# Designing a minibinder against ribosomal protein uL24

The target is large ribosomal subunit protein uL24.

Target sequence: MAKIKKGDLVQVITGAKAERGGDRGKQGKVLRVFPDTNRVLVEGINRVTKHTKVGQSQRGTKTGGIEVVEASIHISNVALVDPSTKKPTRVGFRTETVERNGKKREVRVRVAKSSGKDI

Starting binder: SNKSYVFQLKNKKGEIDLRLELIADKKGNYTVVFFAEEETEENSKILVSTLSEIADSIGMKKNMKEKILKKLREEIKKGKEGFTVKPEDVQ

Computed backbone of the complex, before any changes:
Amino acid sequence: MAKIKKGDLVQVITGAKAERGGDRGKQGKVLRVFPDTNRVLVEGINRVTKHTKVGQSQRGTKTGGIEVVEASIHISNVALVDPSTKKPTRVGFRTETVERNGKKREVRVRVAKSSGKDI
Amino acid sequence: SNKSYVFQLKNKKGEIDLRLELIADKKGNYTVVFFAEEETEENSKILVSTLSEIADSIGMKKNMKEKILKKLREEIKKGKEGFTVKPEDVQ
Repeated sequence: MAKIKKGDLVQVITGAKAERGGDRGKQGKVLRVFPDTNRVLVEGINRVTKHTKVGQSQRGTKTGGIEVVEASIHISNVALVDPSTKKPTRVGFRTETVERNGKKREVRVRVAKSSGKDI
Repeated sequence: SNKSYVFQLKNKKGEIDLRLELIADKKGNYTVVFFAEEETEENSKILVSTLSEIADSIGMKKNMKEKILKKLREEIKKGKEGFTVKPEDVQ
């Protein structure tokens, strides 16, 4: 599960189905990863109604009201999506040599096992 | 099912600048997830005061509130972005 990165496409694999007001089956882009709690923010997923503190919806701007925002979701509730098939996939790796500042080094590139393509 | 309580601020570019989320589960565990773009004393005070206000609004027990606030201050200093407090941690 430490494989999820900001920008990844993920699918919710737990909870109530979308037809029943839940998020299961929905896909979204990862907005942020919180490694210390194994949680992620996923665009359009786990949206909750919140009250902002008076004058605190933007720094230095006084605003108030009810706002709908994404709450975090635990990474065990999502799967990485293969961009080519648009379906959940297991993840493998390949080694690639890249050049940074004139130096060569090897990096591991995530690969969707379903298609063999890079994630 | 879990309940989430979210506070967040965005900068002028629309990016999350400061965020705190409190997650309560049915077992009485509380998870705090937080982020500050800059680790300033002002931002730390906002995170702590916000968690205190949320704790009060949901009727959190006094000893749990004291523990969770103490833990938040500690984890902010460590540069962490979250933690969990369980009922057994409050004895």

Every structure and binding effect described here is a computer prediction, not a measurement.

## The helix and the sheet

What happens when the binder's helix takes the mutation E to D at position 53?

Result: Predicted binding is about the same, and the starting design remains the current lead. The shorter D53 stops packing against target K53 but keeps the salt bridge to it, so that packing seems to matter little.

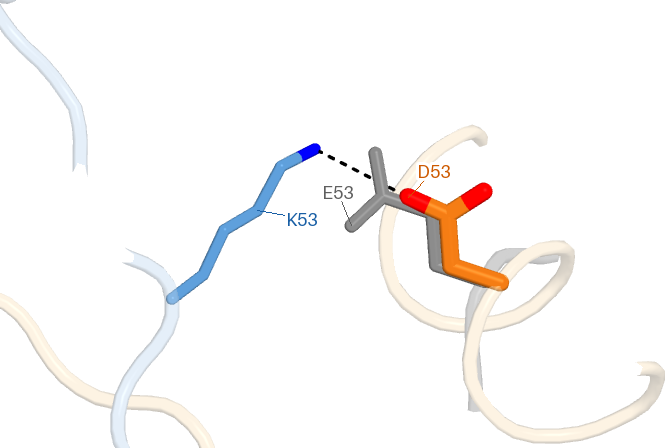
E to D at position 53 beside target K53, with the old side chain gray, the new one orange and the target's residues blue. Here and below, any dashes link polar atoms that lie close in one sampled model; the discussion ignores those that don't recur across predictions.

How does a mutant fare with R to K at position 19, F to N at 35, I to V at 46 and F to D at 83?

Result: It scores far below the current lead. In the lead, binder R19 lies against target L41 and hydrogen-bonds to the backbone of target E70, while binder F35 rests on target R32. Binder I46 and F83 only graze the target. The mutant cannot be placed reliably, and no single mutation can be blamed.

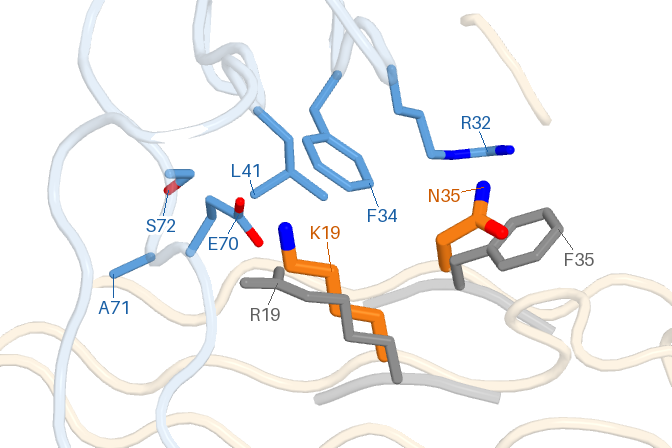
R to K at position 19 and F to N at 35, overlaid on the earlier pose near target R32, F34, L41 and E70.

What about V to H at position 6, in the first strand?

Result: Predicted binding is far weaker. Binder V6 sits against target V69 and A71, and with histidine no dependable pose emerges. A larger, more polar ring probably suits this small hydrophobic patch poorly.

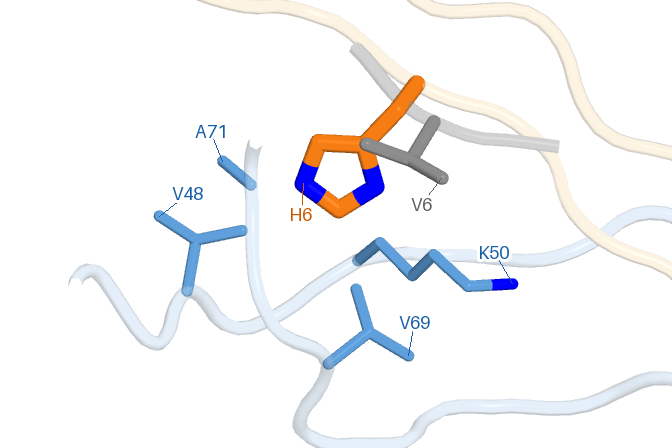
V to H at position 6, with target V48, K50, V69 and A71.

What does L to R at position 18, in the second strand, do?

Result: This mutant outperforms the starting design in silico and becomes the current lead. Binder L18 only brushes target R59, and R18 has no lasting contact, so local contacts do not explain the gain. It may be indirect: binder F35 now also meets target F34, and binder E37 forms a salt bridge with target R32.

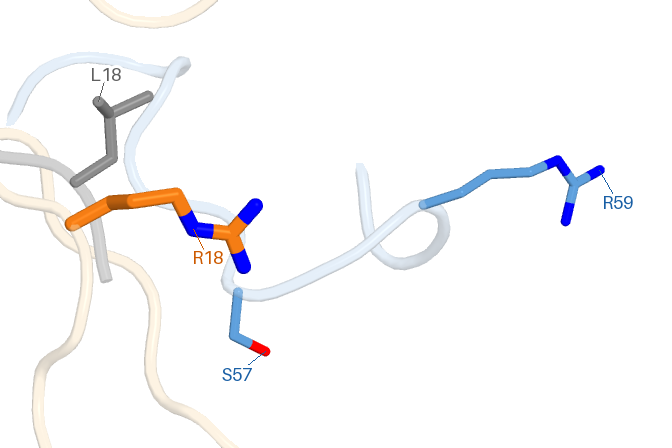
L to R at position 18, with target S57 and R59.

## The strands and their neighbouring loops

From this lead, what follows from L to Q at position 9, R to I at 18, V to N at 33 and E to D at 53?

Result: The set is predicted to impair binding. In the third strand, binder V33 packs against target F34 and T37; N33 keeps the former contact and hydrogen-bonds to target T37 and S72. The other new side chains make little or no contact. The binder shifts and its E37 salt bridge is lost, but the cause is not isolated.

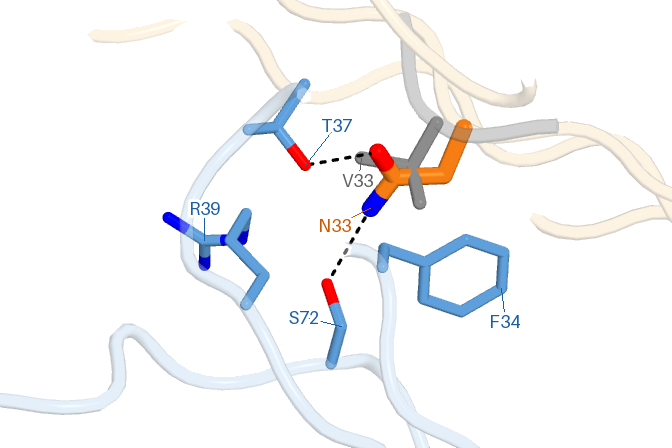
V to N at position 33, with target F34, T37, R39 and S72.

Where does a mutant land with S to E at position 4, F to Y at 7, R to V at 19 and K to Y at 80?

Result: It scores far below the current lead, with no trustworthy pose. Binder S4 and F7 hardly reach the target, whereas R19 engages target L41 and E70, and binder K80 forms a salt bridge with target D36. Removing those two basic side chains may contribute.

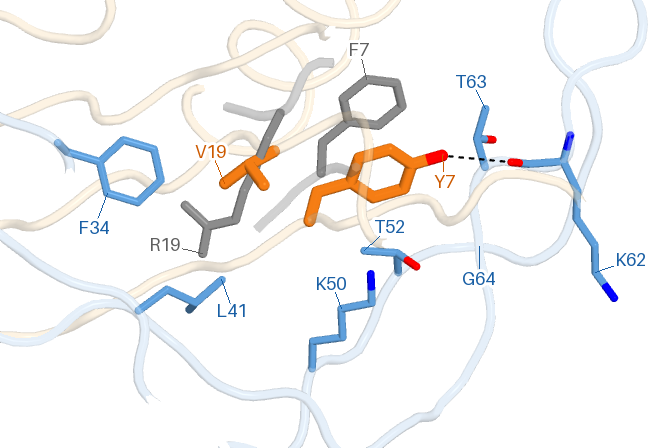
F to Y at position 7 and R to V at 19, with target F34, L41, K50 and T52.

What is the effect of Q to R at position 8, E to R at 21, E to D at 53 and E to D at 81?

Result: Predicted binding is much weaker, and the placement is uncertain. In the lead, binder Q8 touches target V69, binder E21 hydrogen-bonds to the side chain and backbone of target S72, and binder E81 pairs with target R32. Arginine cannot accept hydrogen bonds as E21 does, which is one plausible cause.

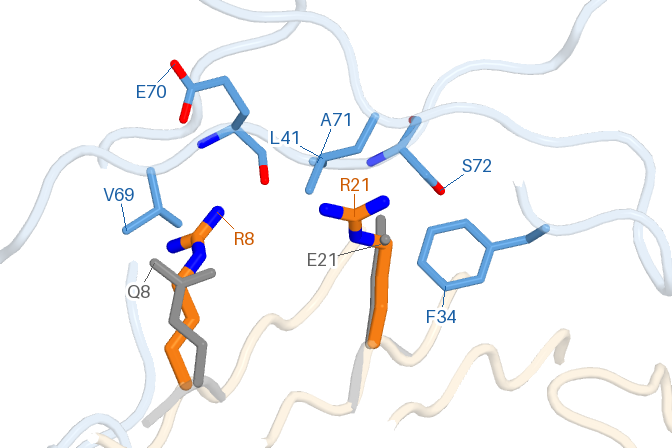
Q to R at position 8 and E to R at 21, overlaid on the earlier pose near target V69, A71 and S72.

How does F to S at position 83, in the fourth strand, fare alone?

Result: It underperforms heavily in silico, yielding no reliable complex. Binder F83 only skims target T37, too little to explain the loss. The ring may instead support the binder's own fold, which also fits the earlier mutant carrying D83.

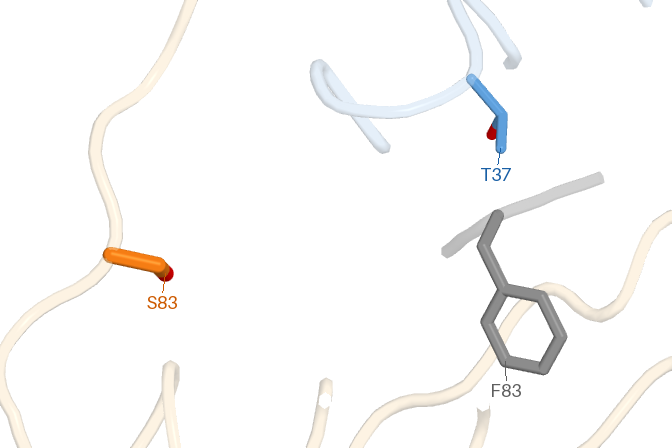
F to S at position 83, overlaid on the earlier pose beside target T37.

What does V to H at position 6 do now that the binder carries R18?

Result: Again, predicted binding is far weaker. Binder H6 still meets target V69 and A71, but the pose moves and V6's backbone hydrogen bond to target H51 is gone. The ring may push the strand out of alignment.

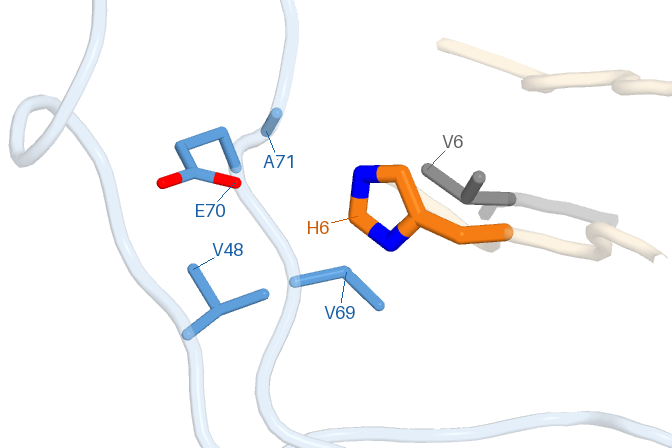
V to H at position 6, with target V48, V69, E70 and A71.

## Around target F34, T37 and S72

What comes of E to N at position 21, V to L at 33, E to S at 37 and E to Q at 53?

Result: The mutant scores far below the current lead and has no well-defined pose. It replaces both binder E21, the partner of target S72, and binder E37, the partner of target R32. Losing these acids could matter, though the mutations cannot be separated.

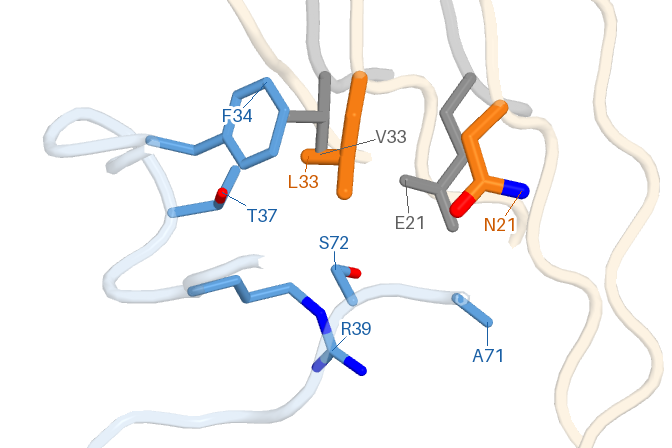
V to L at position 33 and E to N at 21, with target F34, T37, R39 and S72.

How about E to T at position 21, F to W at 34, F to S at 35 and G to V at 82?

Result: These mutations are predicted to impair binding severely, leaving the pose unresolved. Threonine may be too short to reach target S72, and serine cannot cover target R32 and F34 as binder F35 does. Binder F34 and G82 scarcely touch the target, but changing them could strain the fold.

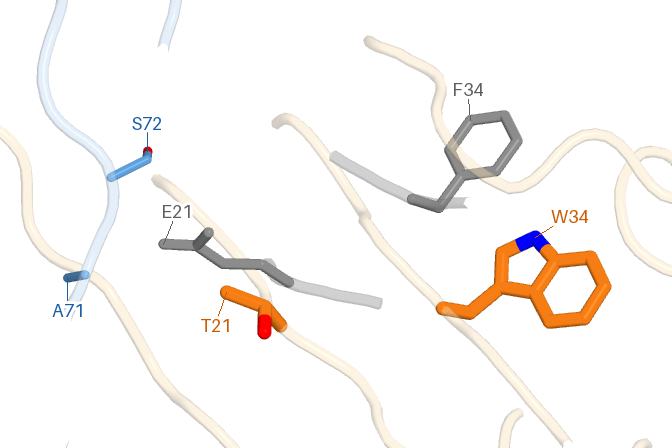
E to T at position 21 and F to W at 34, with target A71 and S72.

What happens with L to N at position 9, T to Y at 31, V to W at 33 and E to F at 53?

Result: In silico, the mutant underperforms by a wide margin, with no convincing placement. Binder T31 and V33 both lie against target T37, where large aromatic rings may not fit. Binder L9 and E53 have no stable contacts to lose in the current lead.

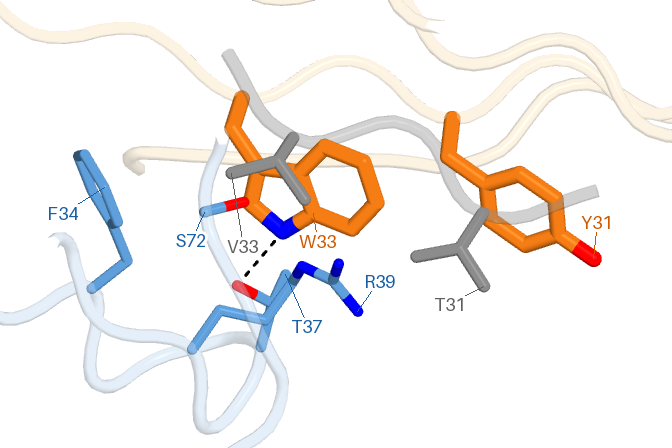
V to W at position 33 and T to Y at 31, with target F34, T37, R39 and S72.

How does the binder respond to Y to K at position 5, K to R at 80, E to I at 81 and G to K at 82?

Result: Predicted binding is far weaker, and no clear pose is found. In the lead, the binder's K80 and E81 form salt bridges with target D36 and R32 respectively, while its Y5 and G82 add little contact. Isoleucine cannot replace the charge of E81, and replacing glycine may distort the adjoining loop.

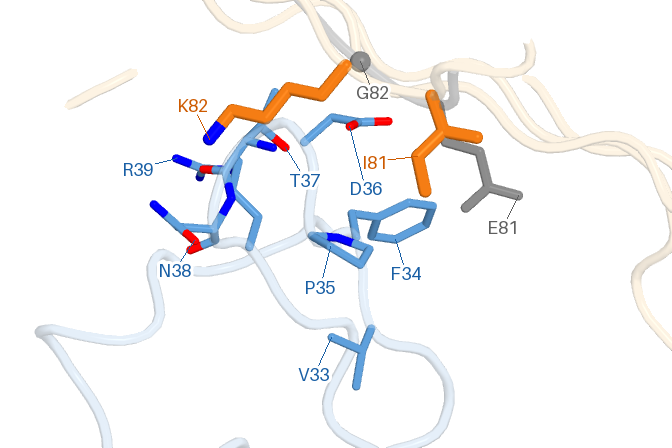
E to I at position 81 and G to K at 82, overlaid on the earlier pose near target F34, D36 and T37.

## The sheet facing target L41 and V69

What results from L to Q at position 9, K to N at 13, R to M at 19 and V to L at 33?

Result: This mutant scores below the current lead. Binder M19 lies against target F34 and L41 but lacks R19's hydrogen bond to target E70. Binder L33 adds contact with target R39, while binder Q9 and N13 find no steady partner. As the pose shifts, binder F35 leaves target F34 and binder E37 loses its salt bridge, perhaps outweighing the new packing.

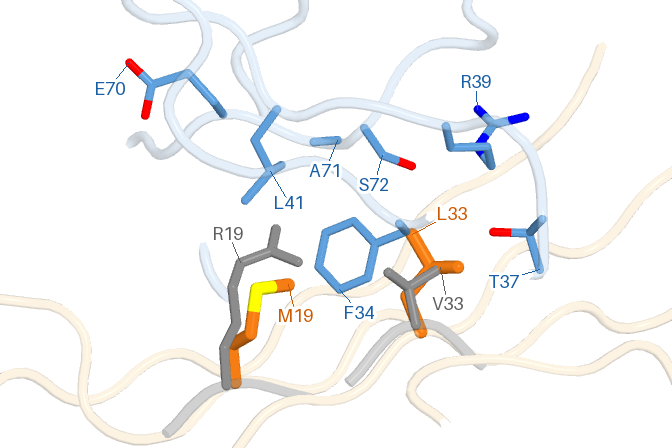
V to L at position 33 and R to M at 19, with target F34, T37, R39 and L41.

What results from F to Y at position 7, L to E at 9, R to F at 19 and V to N at 33?

Result: Predicted binding is far stronger, and the mutant becomes the current lead. Binder Y7 packs against target H51 and K53, where F7 only grazed H51. Binder F19 covers target F34 and L41, binder N33 adds hydrogen bonds to target T37 and S72, and binder E9 makes only glancing contacts.

The pose shifts, giving binder V6 contact with target V48 and a backbone-to-backbone hydrogen bond with target H51. Meanwhile binder E37 loses its salt bridge, binder E21 leaves target A71, and binder R18 nears the like-charged target R59. Aromatic packing and new hydrogen bonds plausibly outweigh these costs. Y7 and N33 each appeared in a lower-scoring mutant, so the credit belongs to the combination.

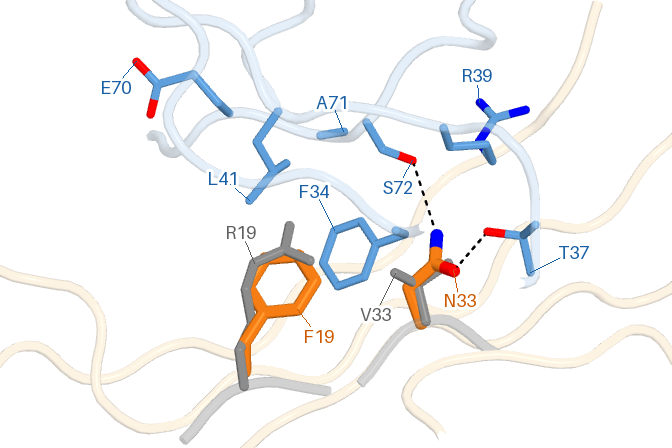
V to N at position 33 and R to F at 19, with target F34, T37, L41 and S72.

What does Q to M at position 8, in the first strand, do?

Result: It scores about level with the current lead, which is kept. Binder M8, like Q8, touches target V69 and makes a backbone hydrogen bond to target K50, so the side-chain amide appears dispensable. Binder R18 no longer sits close to target R59, without evident benefit.

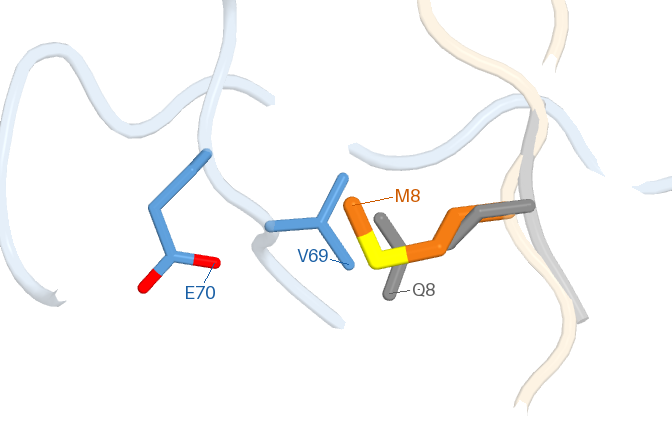
Q to M at position 8, with target V69 and E70.

## The whole interface

The best design overall scores far above the start. It carries F to Y at position 7, L to E at 9, L to R at 18, R to F at 19 and V to N at 33.

Final binder: SNKSYVYQEKNKKGEIDRFLELIADKKGNYTVNFFAEEETEENSKILVSTLSEIADSIGMKKNMKEKILKKLREEIKKGKEGFTVKPEDVQ

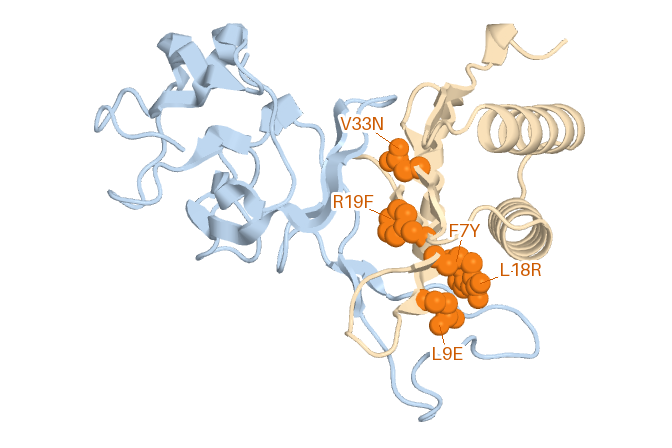
The final complex, with the target pale blue, the binder pale orange and the side chains that differ from the start as orange spheres.

On the binder's sheet, the predictions favor a small hydrophobic V6 against target V48, V69 and A71, its backbone paired with target H51. As a set, they favor aromatic Y7 against target H51 and K53, aromatic F19 over target F34 and L41, and a compact, polar N33 bonding to target T37 and S72.

The favored design also retains binder E21 for target S72, binder T31 for target T37 and binder F35 for target R32 and F34, though none was mutated alone. The binder's acidic D17, E53 and E81 pair with target R59, K53 and R32 respectively. Position 8 accepts Q or M, and position 53 accepts D in the starting design.

The predictions disfavor histidine at position 6 and serine in place of binder F83, despite that ring's scant contact with the target. Less certainly, because the evidence comes from combined mutations, they disfavor bulky rings at positions 31 and 33, replacing binder E21 or F35, and reworking positions 80 to 82.